# Design review: a nanobody against a peptidase M41 domain-containing protein

The target was a peptidase M41 domain-containing protein from Rhizobiaceae.

Target sequence: MSESTTFDIAKSEAISDVALHEAAHALAALGHGIGVLYVNRSEVGLQSPDDLLERGRHHGAIATAYAITALAGHAAAPPTGLSKSDELLLEHAFFLGSWSDPHDELRRAFSVLAEDFVHSHRKEIEHLAGILDQRRSLKGAEIAEIFRRCGGDD

Starting nanobody, numbered sequentially along the chain: QVQLQESGGGLVQAGGSLRLSCTTSGFTLRDYYMSWFRQAPGEEREFVGEISKDISKTRYADSVKGRFTISRDNAKNTFYLQMNSLKTEDTAVYYCARPDRIILSRYSPSPLGPWGQGTQVTVSS

The predicted pose of the binder on its target:
């Protein structure tokens, strides 16, 4: 086995935690009906909740989708934690949902759902993350295509 | 087209009060969450507070709780920030926000840029 071949395979398969984090945000958003505008290793741009409300979607369903999306990056790459923007989105989601206390229980429940999404879509998340480690940014249409093609019939 | 214009800033002594206004157009204000953010020189943008579309709920950053109150007048398409017991650390440019997207960023908690010019609040000792 040549050093070059082994190095290339290992290098091409190395997926950074930050790429997994951002890929999980993007795919969780798509999987829960939130449009994704772009994603790169530093950030993900998402459709505004206001756009979804304007189209008549129920605020509780929208809030749930954003809460899961906010937690998905941490779920996919625990060493990266929750960024401040993730925490702010989660807080906004609780505000949008108009849910009563206790928020700690709801946060734990949404964390479980985020973990379940990540587990169920690990192949798609890793594939997108690999692309992000090699490219600067992907647009929404490209991301949606990856979600469809790599999902193994789901 | 969506437009947001902040006004009501100025110079005020510590302990004083100001009321900021955010006049909106291009959308029906009662259908949207509205937020206030602020940015001091050399600092990243900071969340101040937000109000629900039906005005039944508000939330505030810990640094302003009990001193600031958000309200809206849907008939006037105007969103307000009442600031009481002002401190020198409240000095900043204040922005009302209805971002056209959500940005989850590892390097900044702020959404993409301010929607308008903002309004300067300067609190002197």
């Amino acid at each position: 086995m040549s050093e070059s071949t082994t190095f290339d395979i290992a290098k091409s398969e190395a997926i950074s935690d930050v790429a997994l984090h951002e890929a999980a945000h993007a795919l969780a958003a798509l999987g829960h009906g939130i449009g994704v505008l772009y994603v790169n290793r530093s950030e993900v741009g998402l459709q505004s909740p206001d756009d979804l409300l304007e189209r008549g979607r129920h605020h509780g369903a929208i809030a749930t989708a954003y809460a899961i999306t906010a937690l998905a990056g941490h779920a996919a790459a625990p060493p990266t934690g929750l960024s401040k923007s993730d925490e702010l989105l989660l807080e906004h989601a609780f505000f949008l949902g108009s849910w009563s206390d206790p928020h700690d229980e709801l946060r734990r429940a949404f964390s479980v759902l985020a973990e379940d999404f990540v587990h169920s879509h690990r192949k798609e998340i890793e594939h997108l993350a690999g692309i992000l480690d090699q490219r600067r940014s992907l647009k929404g249409a490209e991301i949606a295509e990856i979600f469809r093609r790599c999902g193994g019939d789901d | 087209q969506v437009q947001l214009q902040e006004s009501g800033g100025g110079l005020v002594q510590a302990g004083g009060s100001l009321r900021l206004s955010c006049t909106t157009s291009g959308f029906t204000l009662r259908d949207y969450y509205m937020s206030w953010f602020r940015q001091a020189p050399g600092e990243e943008r900071e969340f101040v507070g937000e109000i629900s579309k039906d005005i039944s709920k508000t939330r505030y950053a810990d640094s302003v709780k009990g001193r600031f109150t958000i309200s809206r007048d849907n008939a006037k398409n105007t969103f307000y920030l009442q600031m009481n017991s002002l401190k020198t650390e409240d000095t900043a440019v204040y922005y009302c926000a209805r971002p056209d997207r959500i940005i989850l960023s590892r390097y900044s908690p702020s959404p993409l840029g301010p929607w308008g010019q903002g309004t300067q609040v300067t609190v002197s000792s």

All structures and binding effects described here were computed, and none has been checked by experiment.

## CDR2, CDR3 and their neighbors

Trial 1 introduced Lys53→Arg/Asp100→Gly/Pro109→Ser into the nanobody. Lys53 had grazed target Leu53, Asp100 had grazed target Ser48 and Asp51, and Pro109 had rested against target Lys84. The prediction was steady binding, so the starting design remained the incumbent, the best so far. Arg53 settled against target Leu53 as binder Tyr33 lost that contact, and Ser109 still met target Lys84.

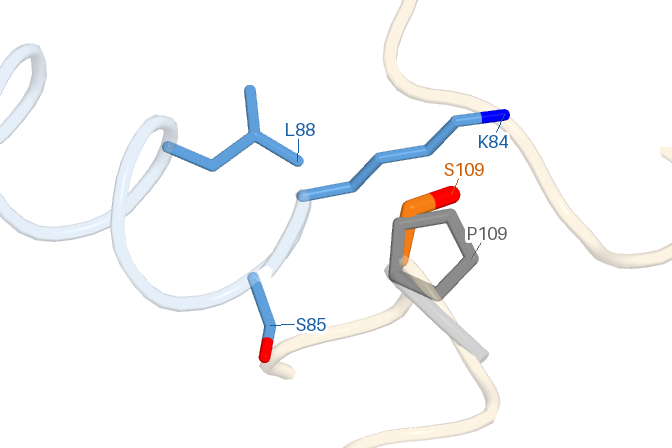
Pro109→Ser beside target Lys84, Ser85 and Leu88, with the old side chain gray, the new one orange and target residues blue. Dashes in these pictures mark polar contacts in a single prediction; the discussion ignores those that don't recur across predictions.

Trial 2 made Pro99→Ser in CDR3, where the proline had lightly touched target Ser48. The predicted binding outlook was negative. Serine only brushed target Ser48 and Asp50, while binder Tyr32 and Tyr33 lost their packing with target Asp50 and Leu53, respectively. Proline's rigid ring may have helped hold the neighboring loops in place.

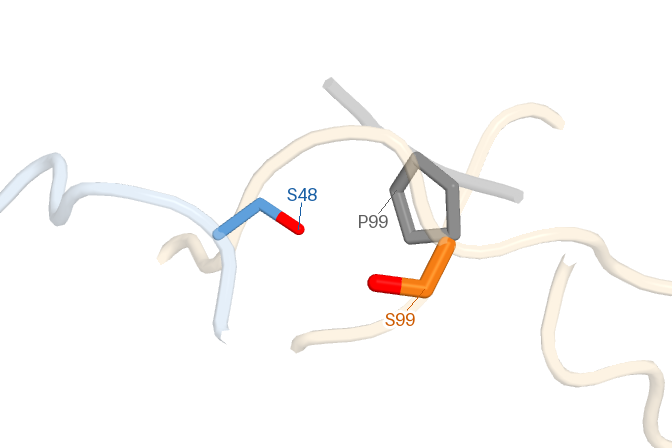
Pro99→Ser beside target Ser48.

Trial 3 combined Tyr33→Lys/Leu104→Tyr/Pro109→Gly. Tyr33 in CDR1 had covered target Leu53, His92, Phe95 and Leu96. In CDR3, Leu104 had sat among target His25, Val44, Leu46, Ser85 and Leu89, and Pro109 against target Lys84. The mutant was classed as strongly affinity-reducing in the prediction. It could not be placed reliably on the target, leaving no contacts to interpret and no single mutation to blame.

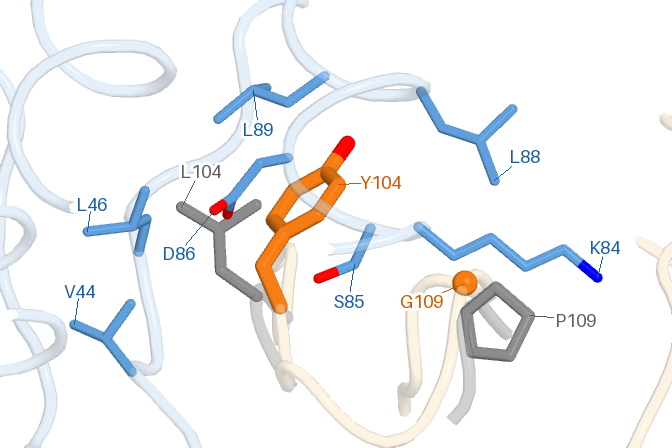
Leu104→Tyr/Pro109→Gly near target Val44, Leu46, Lys84 and Leu89.

Trial 4 made Glu50→Ile in CDR2, where the glutamate had hydrogen-bonded to target His92 and leaned on target Phe95. For this variant, predicted binding deteriorated. Isoleucine kept the Phe95 contact, but its hydrocarbon side chain could not form the hydrogen bond, which probably explained the decline.

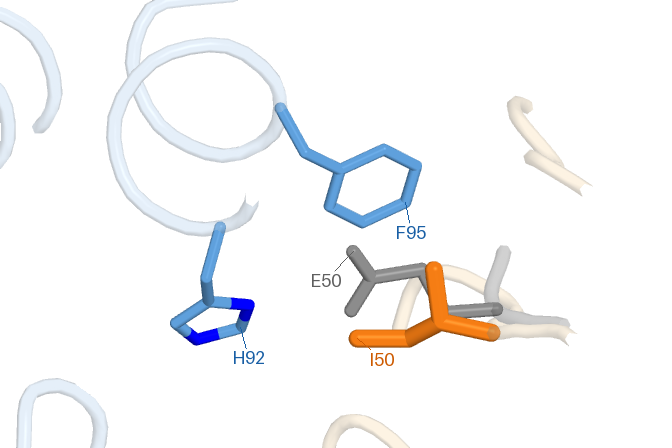
Glu50→Ile beside target His92 and Phe95.

## CDR3 along the target strand

Trial 5 made Ile102→Val. The isoleucine had touched target Pro49 and Leu89 and shared a backbone hydrogen bond with target Leu46. In the mutant, modeled binding was preserved, and the incumbent stayed. Valine retained those interactions and also packed against Leu46, although binder Leu104 lost its own Leu46 contact and binder Tyr32 left target Asp50. Either branched hydrophobic residue appeared to suit this strand pairing.

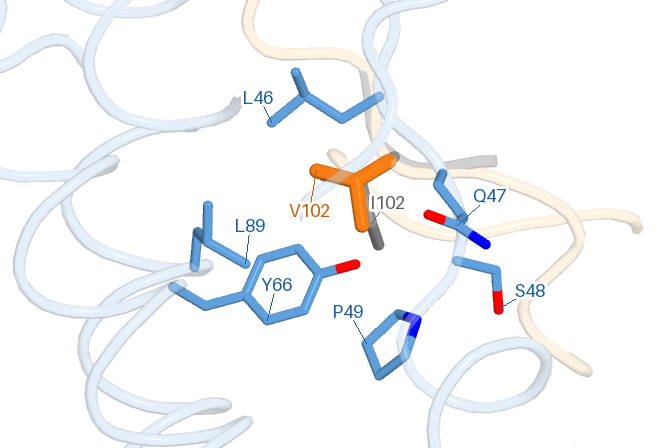
Ile102→Val among target Leu46, Pro49, Tyr66 and Leu89.

Trial 6 made Leu104→Tyr alone. The leucine had nestled between target His25, Val44, Leu46, Ser85 and Leu89, its backbone bonded to that of Val44. Predicted binding under this mutation was severely impaired. Again no reliable placement emerged, suggesting that the larger, hydroxyl-bearing ring did not fit the pocket. This mutation alone could have accounted for trial 3.

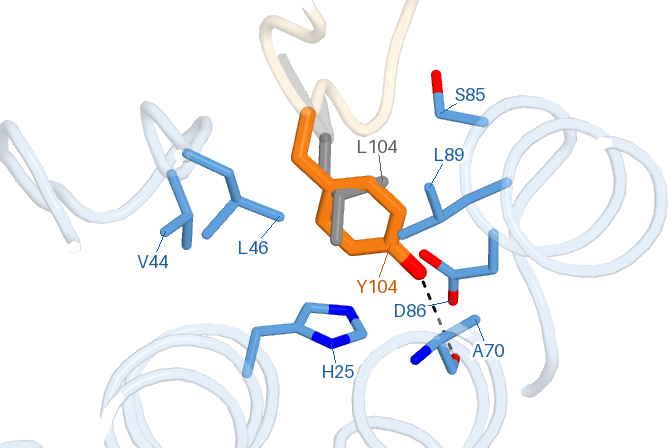
Leu104→Tyr among target His25, Val44, Leu46 and Leu89.

## The CDR3 flanks and adjoining loops

Trial 7 made Pro109→Ser by itself, at the contact with target Lys84. Introducing it gave tighter predicted binding, and this design became the incumbent. Serine kept the Lys84 contact, and binder Tyr32 gained one with target Leu53. A more flexible loop may have helped, but the local contacts offered no clear explanation.

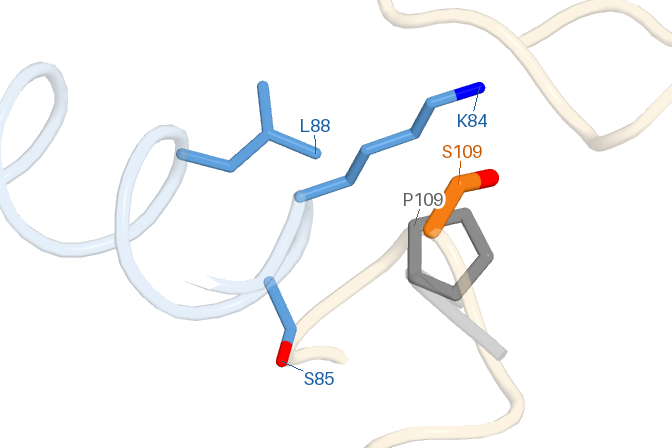
Pro109→Ser near target Lys84, Ser85 and Leu88.

Trial 8 combined Arg30→Ser/Tyr33→Ser/Pro99→Asn. Arg30 had touched target Glu54, Tyr33 had covered target His92, Phe95 and Leu96, and Pro99 had skimmed target Ser48 and Asp50. The computed binding outlook was negative. Ser30 made no lasting contact, and binder Tyr32 left target Asp50 and Leu53. New hydrogen bonds, from Ser33 to target Asp50 and from the Asn99 backbone to target Ser48, apparently did not compensate. The cost could not be assigned, although replacing Pro99 had also been unfavorable in trial 2.

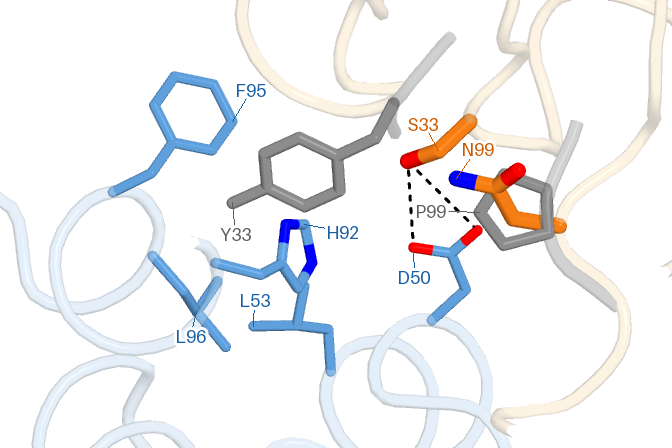
Tyr33→Ser/Pro99→Asn near target Asp50, His92 and Phe95.

Trial 9 made Asp100→Gly, where the aspartate had only grazed target Ser48. For this variant, binding was expected to deteriorate. Glycine kept that marginal contact and binder Leu104 gained packing with target Val44, but binder Tyr32 lost target Leu53 and Tyr33 lost target His92. Glycine may have loosened the loop, and its cost may have masked the benefit of Ser109 in trial 1.

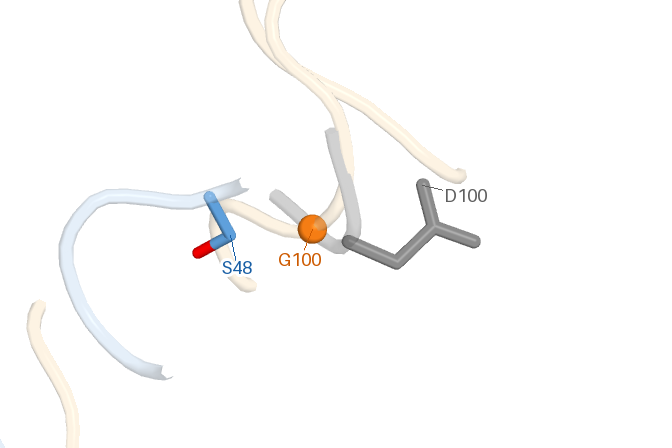
Asp100→Gly beside target Ser48.

Trial 10 combined Arg59→Tyr/Arg101→Tyr/Ile103→Trp. Arg59 in CDR2 had lain against target Glu91 and Phe95, Arg101 against target Leu37, and Ile103 against target Glu43. The mutant's predicted binding was greatly diminished, and its position on the target was uncertain. Added aromatic bulk or lost positive charge near an acidic surface could have been responsible, but the mutations were not separated.

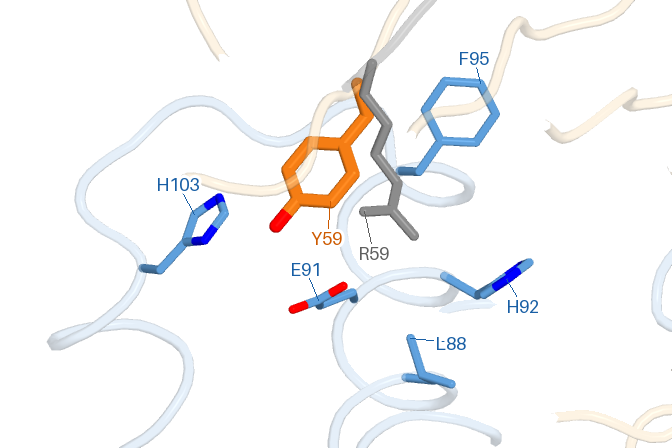
Arg59→Tyr near target Glu91, His92 and Phe95.

## The helices bearing target Asp50 and His92

Trial 11 made Lys53→Arg in CDR2, where the incumbent's lysine had no consistent target contact. Computed binding under this mutation was preserved, and the incumbent stayed. Arginine reached target Leu53 while binder Tyr32 lost it, apparently an even trade like the one in trial 1.

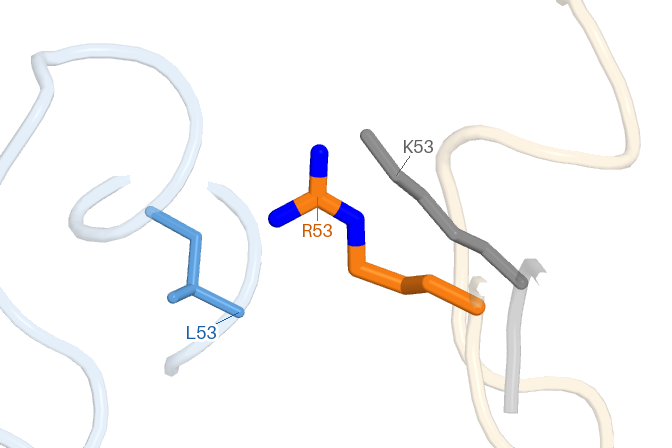
Lys53→Arg beside target Leu53.

Trial 12 made Leu112→Phe late in CDR3, where the leucine had not steadily engaged the target. With it introduced, the prediction was tighter binding, and it joined Ser109 in the incumbent. Phenylalanine lay against target His92, and binder Leu104 gained packing with target Val44. The aromatic ring probably spanned a gap that leucine had left open.

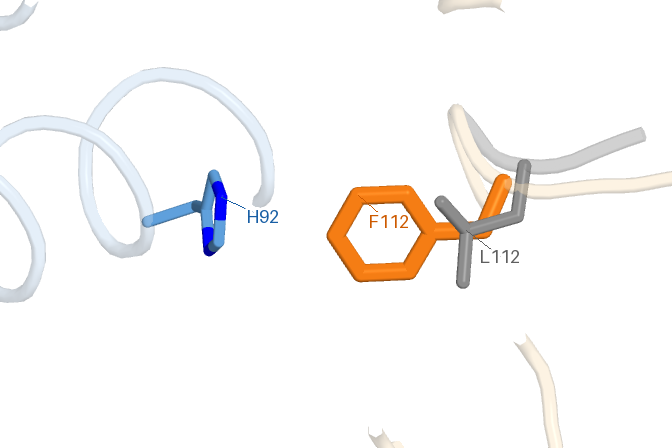
Leu112→Phe beside target His92.

Trial 13 combined Asp31→Thr/Tyr33→Ser/Ser108→Gly. Asp31 had brushed target Asp50, Tyr33 had covered target Leu53, His92, Phe95 and Leu96, and Ser108 had skimmed target Lys84 and Ser85. The predicted binding outlook was positive, and all three mutations were carried forward.

Ser33 hydrogen-bonded to target Asp50 through both backbone and side chain, Thr31 made no lasting contact, and Gly108 remained peripheral. Binder Leu29 replaced Tyr32 against target Asp50 and Glu54, and binder Lys53 also reached Asp50. Offering that aspartate hydrogen-bond donors while removing a nearby negative charge plausibly helped. No mutation earned sole credit, however, and Ser33 had formed the same bonds in the unfavorable trial 8.

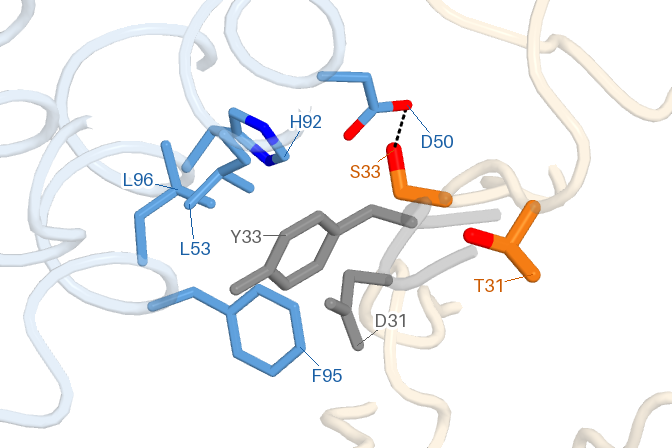
Asp31→Thr/Tyr33→Ser near target Asp50, Leu53, His92 and Phe95.

## CDR3 between the target strand and helix

Trial 14 combined Arg101→Lys/Leu104→Asp/Tyr107→Leu. Arg101 had touched target Leu37, Leu104 had filled the pocket around target Val44, Leu46 and Leu89, and Tyr107 had grazed target Ser42. The computed classification was strongly affinity-reducing. Lys101 added packing and a backbone hydrogen bond with target Leu46, and Leu107 stayed marginal. Asp104 bonded through its backbone to target Ser85, but lost the pocket contacts and the Val44 bond and lay near target Glu22. Lost hydrophobic packing and repulsion between the two acids were likely causes, though Asp104 was not tried alone.

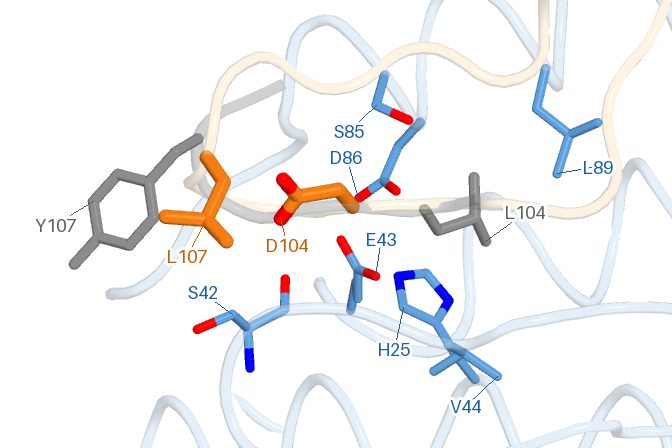
Leu104→Asp/Tyr107→Leu near target His25, Ser42, Val44 and Ser85.

Trial 15 made Asp100→Gly in the current incumbent, whose aspartate still only brushed target Ser48. For this variant, modeled binding deteriorated. The local contact was unchanged, but binder Ser33 lost its backbone bond to target Asp50, and binder Leu29 left target Asp50 and Glu54. As in trial 9, CDR1 contacts shifted, suggesting that Asp100 supported the arrangement of the loops.

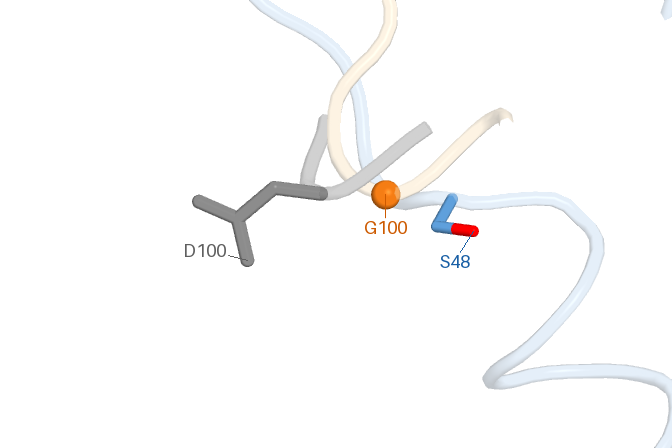
Asp100→Gly next to target Ser48.

Trial 16 made Pro111→Gln, where the proline had fitted against target Ser85, Leu88 and Leu89. In the mutant, predicted binding was sharply diminished. Glutamine hydrogen-bonded to the Leu89 backbone but packed only against Leu88, which binder framework residue Phe37 no longer touched. A flexible polar chain seemed a poor substitute for a compact ring on this leucine-rich helix face.

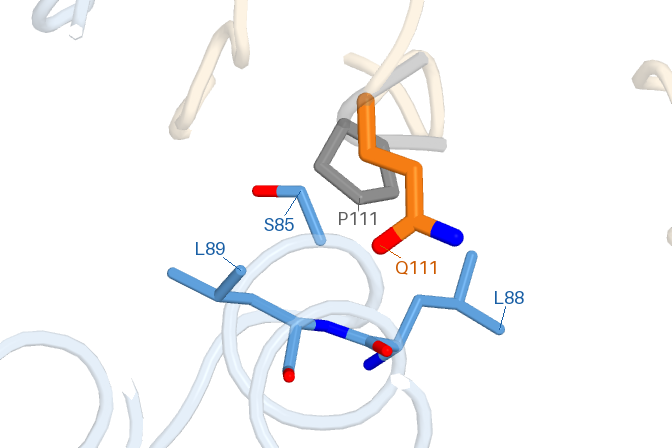
Pro111→Gln against target Ser85, Leu88 and Leu89.

## CDR2 around target Phe95

Trial 17 made Arg59→Ile. The arginine had rested against target Glu91 and Phe95 and formed a salt bridge with Glu91. Predicted binding under this mutation was severely impaired. Isoleucine retained only the Phe95 contact, and binder Glu50 lost its packing with that ring. Loss of the charge pair was the likeliest cause, since isoleucine offered neither arginine's charge nor its reach.

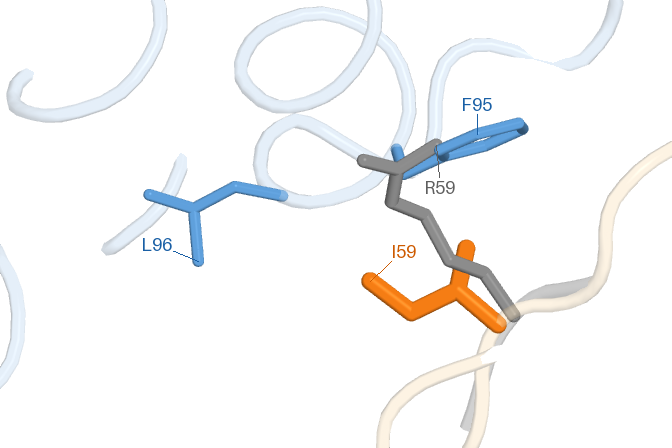
Arg59→Ile near target Phe95 and Leu96, with the old binder laid onto the new pose.

Trial 18 made Lys57→Gly. The lysine had lain along target Phe95 and hydrogen-bonded to target Ser98 and the backbone of target Phe95 and Leu96. Introducing glycine gave looser predicted binding, so the incumbent stayed. Gly57 merely skimmed Phe95, and gains elsewhere, including a salt bridge from binder Arg30 to target Glu54, apparently fell short. The lysine's amino group had probably suited the exposed carbonyls at the helix end.

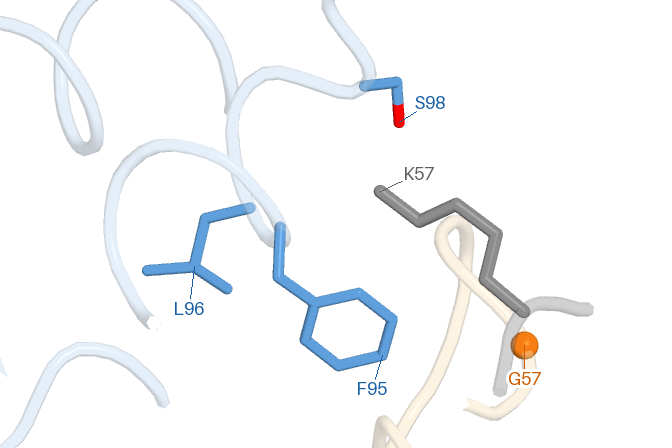
Lys57→Gly beside target Phe95, Leu96 and Ser98.

## The whole interface

The best design came from trial 13 and carried Asp31→Thr/Tyr33→Ser/Ser108→Gly/Pro109→Ser/Leu112→Phe. Its predicted binding was far better than the starting design's, and its interface was modeled with confidence.

Final sequence: QVQLQESGGGLVQAGGSLRLSCTTSGFTLRTYSMSWFRQAPGEEREFVGEISKDISKTRYADSVKGRFTISRDNAKNTFYLQMNSLKTEDTAVYYCARPDRIILSRYGSSPFGPWGQGTQVTVSS

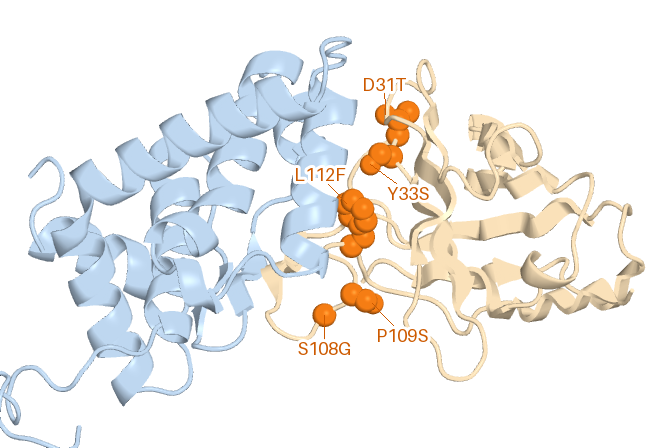
The final complex, with the target pale blue, the binder pale orange and side chains that differ from the start as orange spheres.

The predictions favored a CDR3 whose backbone paired with target Ser42, Val44 and Leu46. On the binder, they favored leucine in the pocket at 104, isoleucine or valine at 102, proline at 111 against target Leu88 and Leu89, and phenylalanine at 112 against target His92. Serine was preferred to proline at 109. Around target Phe95, they favored charged CDR2 side chains that both packed and made polar bonds: Glu50 for target His92, Lys57 for the helix end and Arg59 for target Glu91. A small donor at 33 facing target Asp50 was favored only as part of the combination with Thr31 and Gly108.

The predictions argued against tyrosine, and probably an acid, at binder position 104, against glutamine at 111, and against stripping the polar groups from 50, 57 or 59. They also favored leaving Pro99 and Asp100 alone, since both appeared to support the interface despite making little contact themselves.